# Interface swaps in a nanobody against a bacterial putative oxidoreductase

Target, a bacterial putative oxidoreductase: MEKMDSNTILITGGANGIGLVLAERFITAGNKVIICGRREDKLAEAKKKIPELHTYKFDVSKEEDRIALYEQVTHEHPDVNVLLNNAGVQRYLQLDEKEPWKNTESEIATNLDAPIHLAMLFTQHFLGREYAAIMNVTSGLSHVPLVVVPVYNATKAGLHSFTLSLRKQLEKHNIEVIEISPPHTNTDLGAPGANTAGVPVEEFADAVMKGLMEGQQEVTYGWSQLTAQASRAERDEIFKQLNADY

Starting nanobody, numbered sequentially along its chain: QVQLQESGGGLVQTGGSLRLSCKASGRSFNTLAMAWSRQAPGKQREFVASIEFLPGSTYYSGSVKGRFTVSRDNAKETVYLQMNDLKPEDSAVYYCAAAHLAELDEDGNYREYWGRGTQVTVSS

All structures and binding changes described here are computational predictions, not measurements.

## Round 1: F29I+N30L+Y59D

In the binder's CDR1, F29 grazes target D245, and N30 grazes target Q241 and A244. In CDR2, Y59 lies against target V199, P200, E203 and Y221. For binding to the target, F29I+N30L+Y59D is predicted to be strongly detrimental.

The variant cannot be placed reliably, and the starting design remains the baseline. Trading an aromatic ring for a carboxylate near target E203 is a plausible cause, although the three swaps cannot be separated.

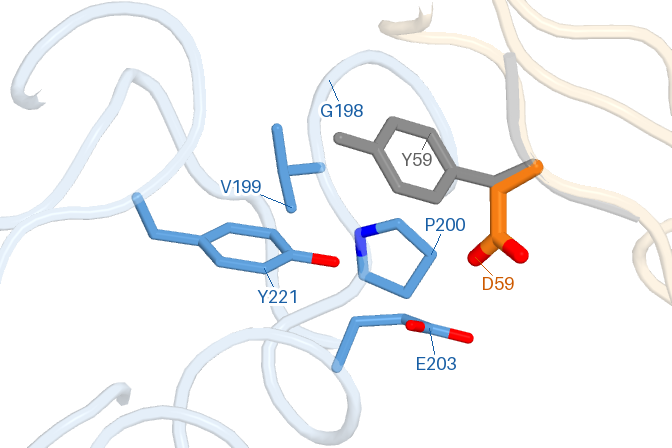
Y59D overlaid on the earlier pose, with the old side chain gray, the new one orange, and target V199, P200, E203 and Y221 blue. Dashes in these pictures mark polar contacts in a single prediction; the description keeps to bonds found in a majority of the models.

## Round 2: S50D

Binder S50, in CDR2, hydrogen-bonds to the backbone of target G198. With S50D in place, predicted binding falls.

The aspartate bonds to the backbone of both target G198 and V199, yet the swap is dropped. Stripping water from a charged group probably costs more than the added contacts return.

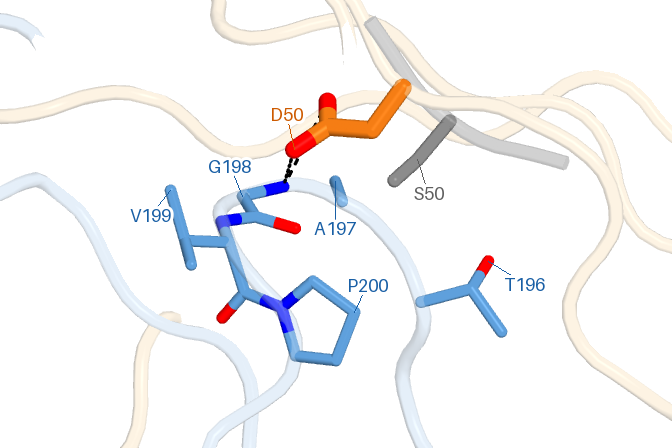
S50D beside target residues T196 to P200.

## Round 3: A33S+F53L

Binder A33 in CDR1 contacts target A197, and binder F53 in CDR2 rests on target Q241. According to the model, A33S+F53L likely has no appreciable effect on binding.

The serine keeps the alanine's contact, while the leucine finds no steady partner. This suggests that the F53 ring contributes little, unless the swaps offset each other. The baseline is unchanged.

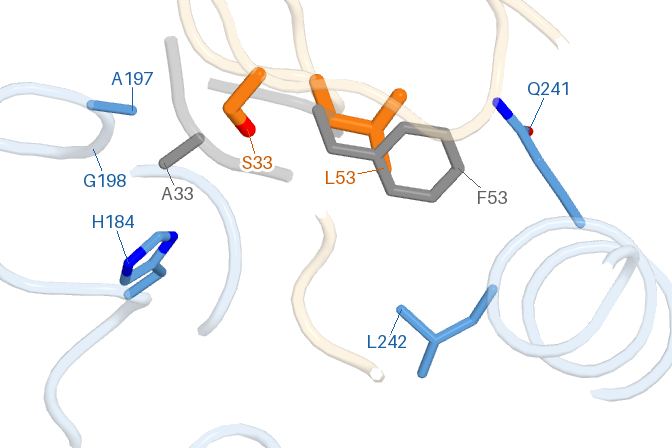
A33S+F53L with target A197, G198, Q241 and L242.

## Round 4: T31S+L104I

Binder T31 in CDR1 only brushes target L146 and L242, and binder L104 in CDR3 sits against target Q90. With T31S+L104I, the modelled complex seems more tightly bound, and this variant becomes the baseline.

S31 hydrogen-bonds to the backbone of target L242, while I104 stays on target Q90. Elsewhere, binder P55 reaches target L226, and binder E106 forms a salt bridge with target R38. The smaller serine may position its hydroxyl better, but neither swap is tested alone.

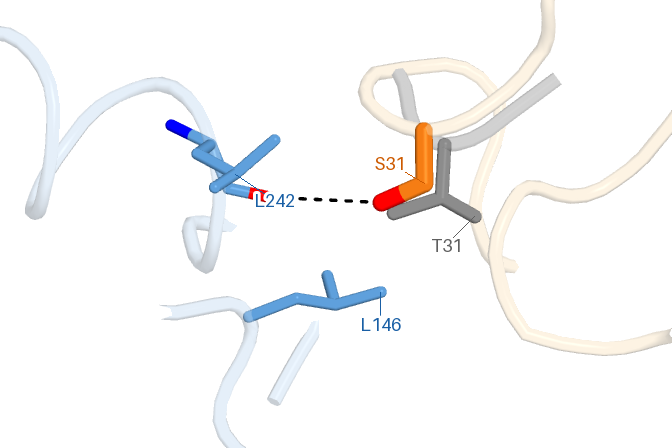
T31S with target L146 and L242.

## Round 5: G108Y

Binder G108, in CDR3, makes marginal contact with target T187. G108Y is predicted to be detrimental to binding.

The tyrosine settles against target V89, but is not kept. The loop may depend on glycine's flexibility or small size more than it benefits from this contact.

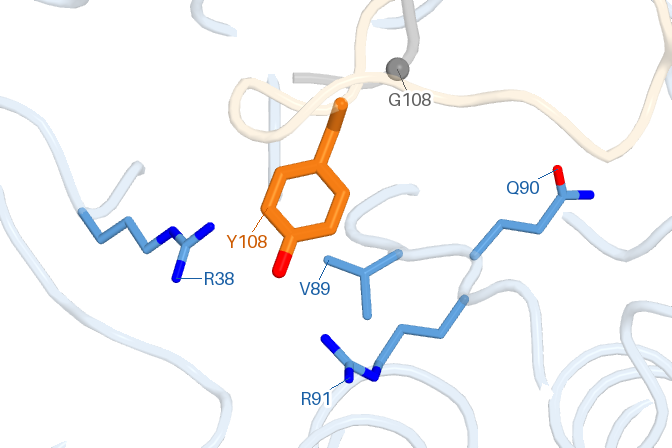
G108Y with target R38, V89, Q90 and R91, the old binder overlaid on the new pose.

## Round 6: Y59K

Binder Y59 spans target V199, P200, E203 and Y221. With Y59K in place, computed binding falls sharply.

No dependable pose emerges, and the baseline stands. Lysine could in principle pair with target E203, but its flexible, charged chain probably cannot replace a ring on this largely nonpolar patch.

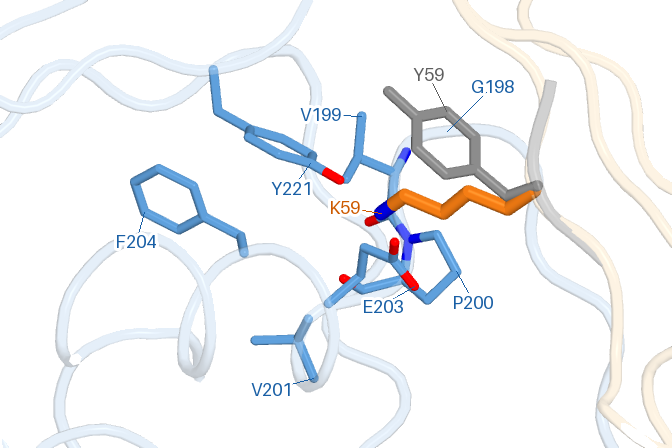
Y59K overlaid on the earlier pose, near target V199, P200, E203 and Y221.

## Round 7: S28V+L54M+Y59P

Binder S28 in CDR1 skims target D245. In CDR2, L54 contacts target W223, and Y59 covers the patch around target V199. The model indicates that S28V+L54M+Y59P likely diminishes binding greatly.

The variant has no reliable placement and is discarded. Proline removes the aromatic ring and constrains the backbone, which could explain the loss, though the other swaps may contribute.

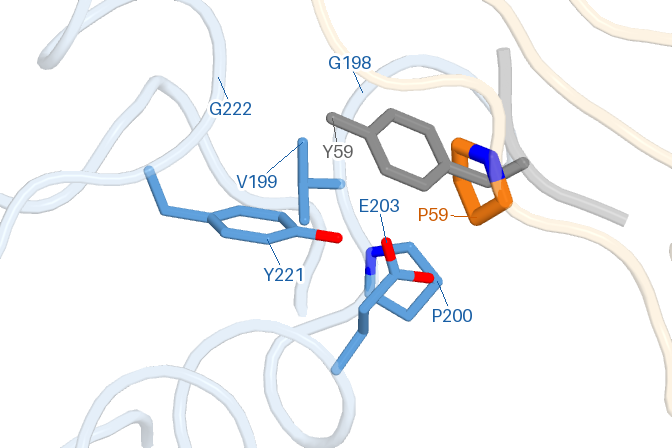
Y59P with target V199, P200, E203 and Y221.

## Round 8: S50T

Binder S50 forms a hydrogen bond with the backbone of target G198. With S50T, the predicted complex seems more tightly bound, and the swap joins the baseline.

Threonine preserves that bond and, unlike aspartate, adds no charge. Binder F47, E106 and N109 lose contacts with target P200, R38 and T187, respectively, so the contacts do not explain the gain. The added methyl group may help hold the hydroxyl in position.

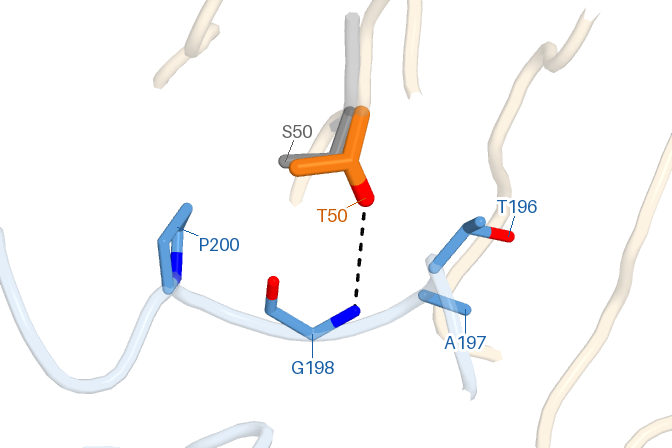
S50T with target T196, A197, G198 and P200.

## Round 9: Y59I

The ring of binder Y59 still meets target V199, P200, E203 and Y221. For binding, Y59I is computed to be highly detrimental.

Isoleucine retains target V199 and Y221 but loses P200 and E203. Some contacts form elsewhere, while binder A35 and F47 leave target T196. Hydrophobicity alone appears insufficient without tyrosine's reach and flat face, and Y59 stays.

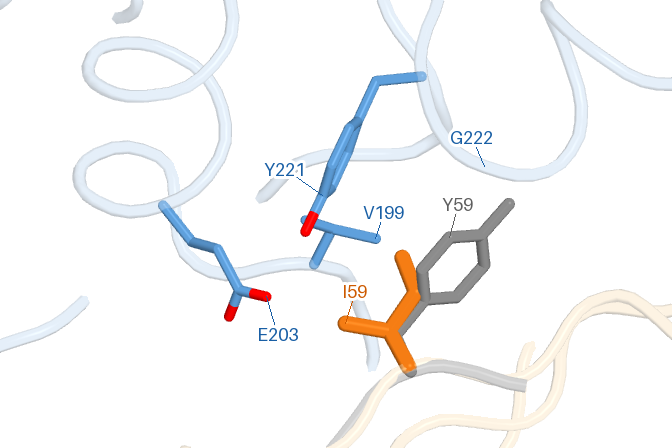
Y59I with target V199, E203 and Y221, the old binder overlaid on the new pose.

## Round 10: A35E

Binder A35, in CDR1, nestles against target T196 and A197. With A35E in place, predicted binding drops steeply.

The model finds no convincing arrangement, and alanine is retained. A long, charged side chain probably cannot fit where this target loop approaches so closely.

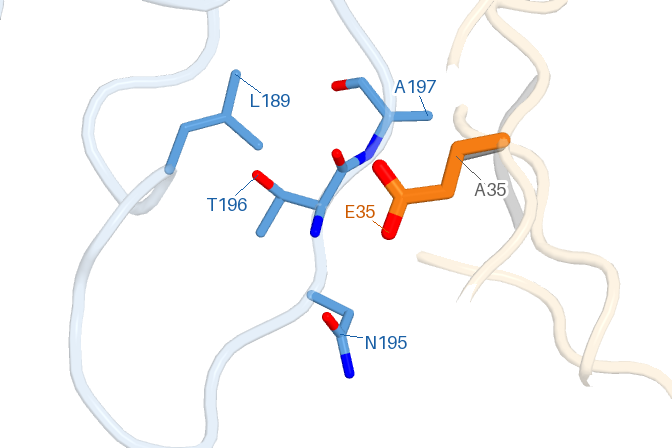
A35E with target L189, N195, T196 and A197.

## Round 11: L54R+D107S+E112H

Binder L54 touches target W223. In CDR3, D107 forms salt bridges with target R39 and K42, while E112 contacts target N195 and hydrogen-bonds to target T196 and A197. From what the model says, L54R+D107S+E112H likely weakens binding severely.

The pose becomes uncertain, and the baseline holds. The swaps put nonpolar packing, charge pairing and hydrogen bonds at risk together, so none can be singled out.

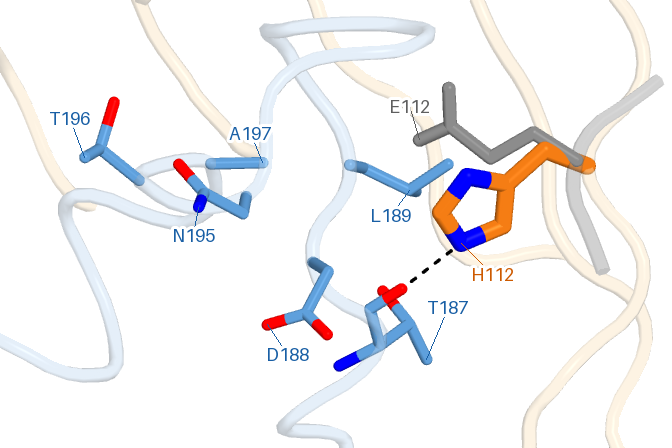
E112H with target N195, T196 and A197.

## Round 12: S31Y+Y59F+G108S

Binder S31 bonds to the backbone of target L242, Y59 occupies its usual patch, and G108 lightly touches target T187. With S31Y+Y59F+G108S, the modelled complex seems far more loosely bound.

The pose shifts. Y31 gives up the hydrogen bond and leans on target L146 and V148, S108 grazes target N16, and F59 keeps the tyrosine's partners. Bulk at position 31 is a plausible cause, but the lost hydroxyl at 59 or glycine at 108 may also matter. None of the swaps is kept.

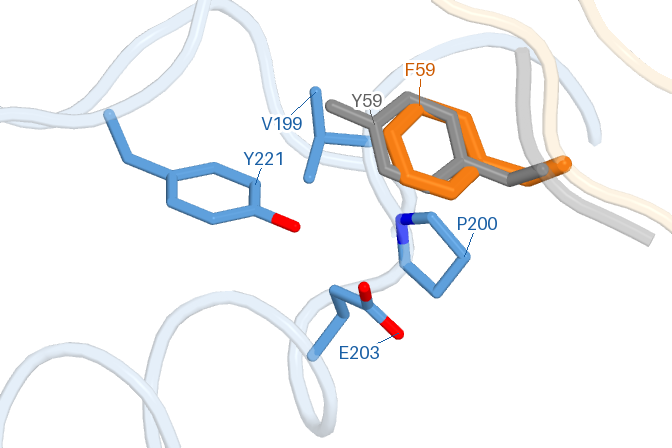
Y59F with target V199, P200, E203 and Y221.

## Round 13: S28Q+L101M

The backbone of binder S28 now bonds to target D245. Binder L101, in CDR3, contacts target H184 and bonds through its own backbone to target Q90. For binding to the target, S28Q+L101M is predicted to be about neutral.

Q28 touches target D245 without the hydrogen bond, while M101 keeps the leucine's contacts and adds target W223. Extra packing may balance the lost bond. The baseline does not change.

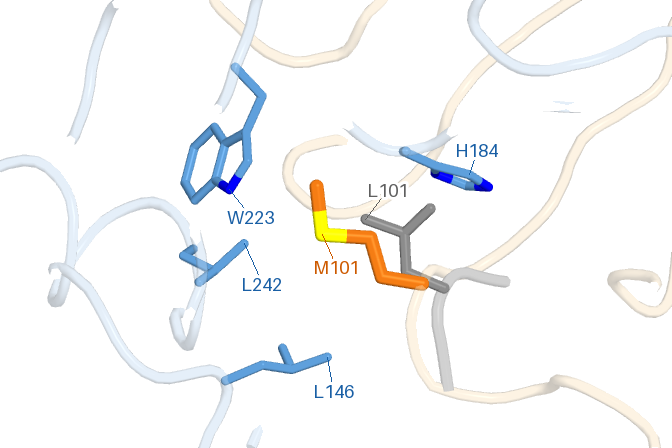
L101M with target L146, H184, W223 and L242.

## Round 14: S28F

Binder S28 again starts with its backbone bonded to target D245. With S28F in place, expected binding falls.

Phenylalanine keeps the bond and lies against D245, but binder E112 loses a hydrogen bond to target T196. That loss, or a nonpolar ring beside a carboxylate, may account for the result. The swap is set aside.

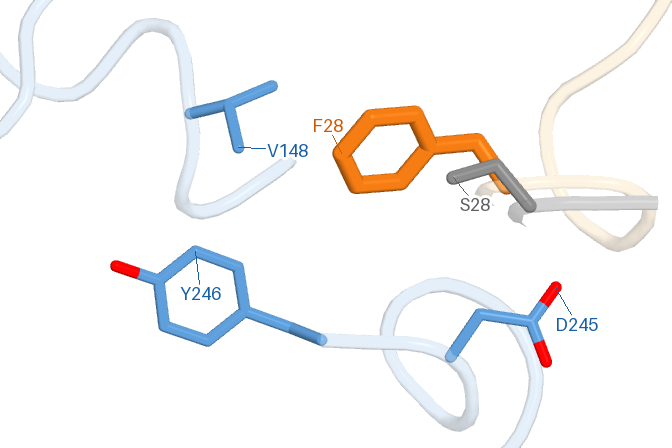
S28F with target V148, D245 and Y246.

## Round 15: S28N+A33I+I104R

Binder S28, A33 and I104 contact target D245, A197 and Q90, respectively. The model suggests that S28N+A33I+I104R likely enhances binding, and all three swaps are carried forward.

N28 keeps the bond to target D245, rests against A244 and D245, and adds hydrogen bonds to the target backbone at Q241 and L242. I33 contacts target G198 as well as A197, and R104 remains on target Q90. Binder L54 gains target L226 and I238, and binder E106 regains target R38, while binder F53 loses target L242. The amide's bonds and the isoleucine's fuller packing are plausible contributors, but their shares are unresolved.

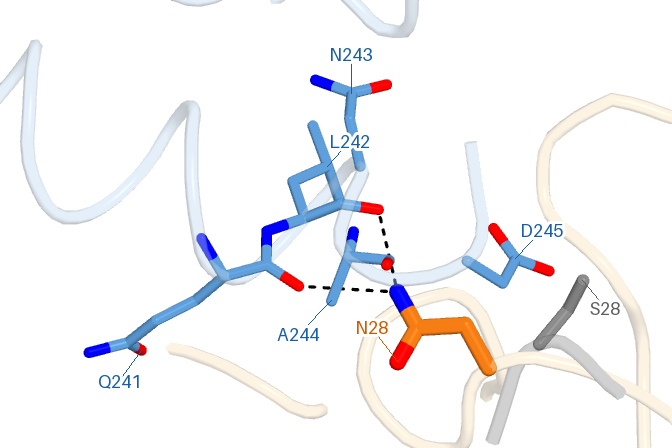
S28N with target residues Q241 to D245.

## Final design

The best design comes from round 15 and carries S28N+T31S+A33I+S50T+L104R relative to the start. Its predicted binding is far better than that of the starting nanobody, and its interface is modelled with confidence.

Final sequence: QVQLQESGGGLVQTGGSLRLSCKASGRNFNSLIMAWSRQAPGKQREFVATIEFLPGSTYYSGSVKGRFTVSRDNAKETVYLQMNDLKPEDSAVYYCAAAHLAERDEDGNYREYWGRGTQVTVSS

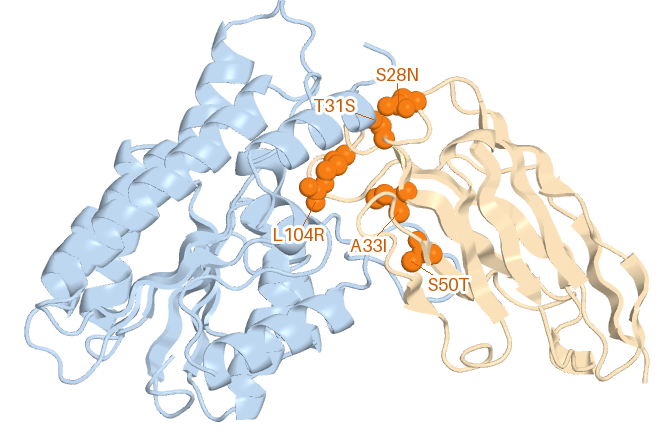
The final complex, with the target pale blue, the binder pale orange and the side chains that differ from the start as orange spheres.

## What the predictions favor

Much of the predicted interface follows the target loop from N195 to P200. Here the predictions favor tyrosine at binder position 59, a small residue at 35 and an uncharged hydroxyl at 50, with threonine preferred over serine. Binder I33 adds packing, and E112 supplies hydrogen bonds to the loop's backbone.

Near target Q241 to D245, the favored designs carry compact polar residues, N28 and S31, that bond to the target backbone, although both arrive alongside other swaps. Binder L54 provides nonpolar contact with target W223, L226 and I238, and the binder's acidic E106 and D107 complement target R38, R39 and K42.

The predictions argue against replacing binder Y59, placing acids at 35 or 50, and adding aromatic bulk at 28, 108 or possibly 31. They do not reward new contacts as such: S50D, G108Y and S28F each add some, yet all lower predicted binding.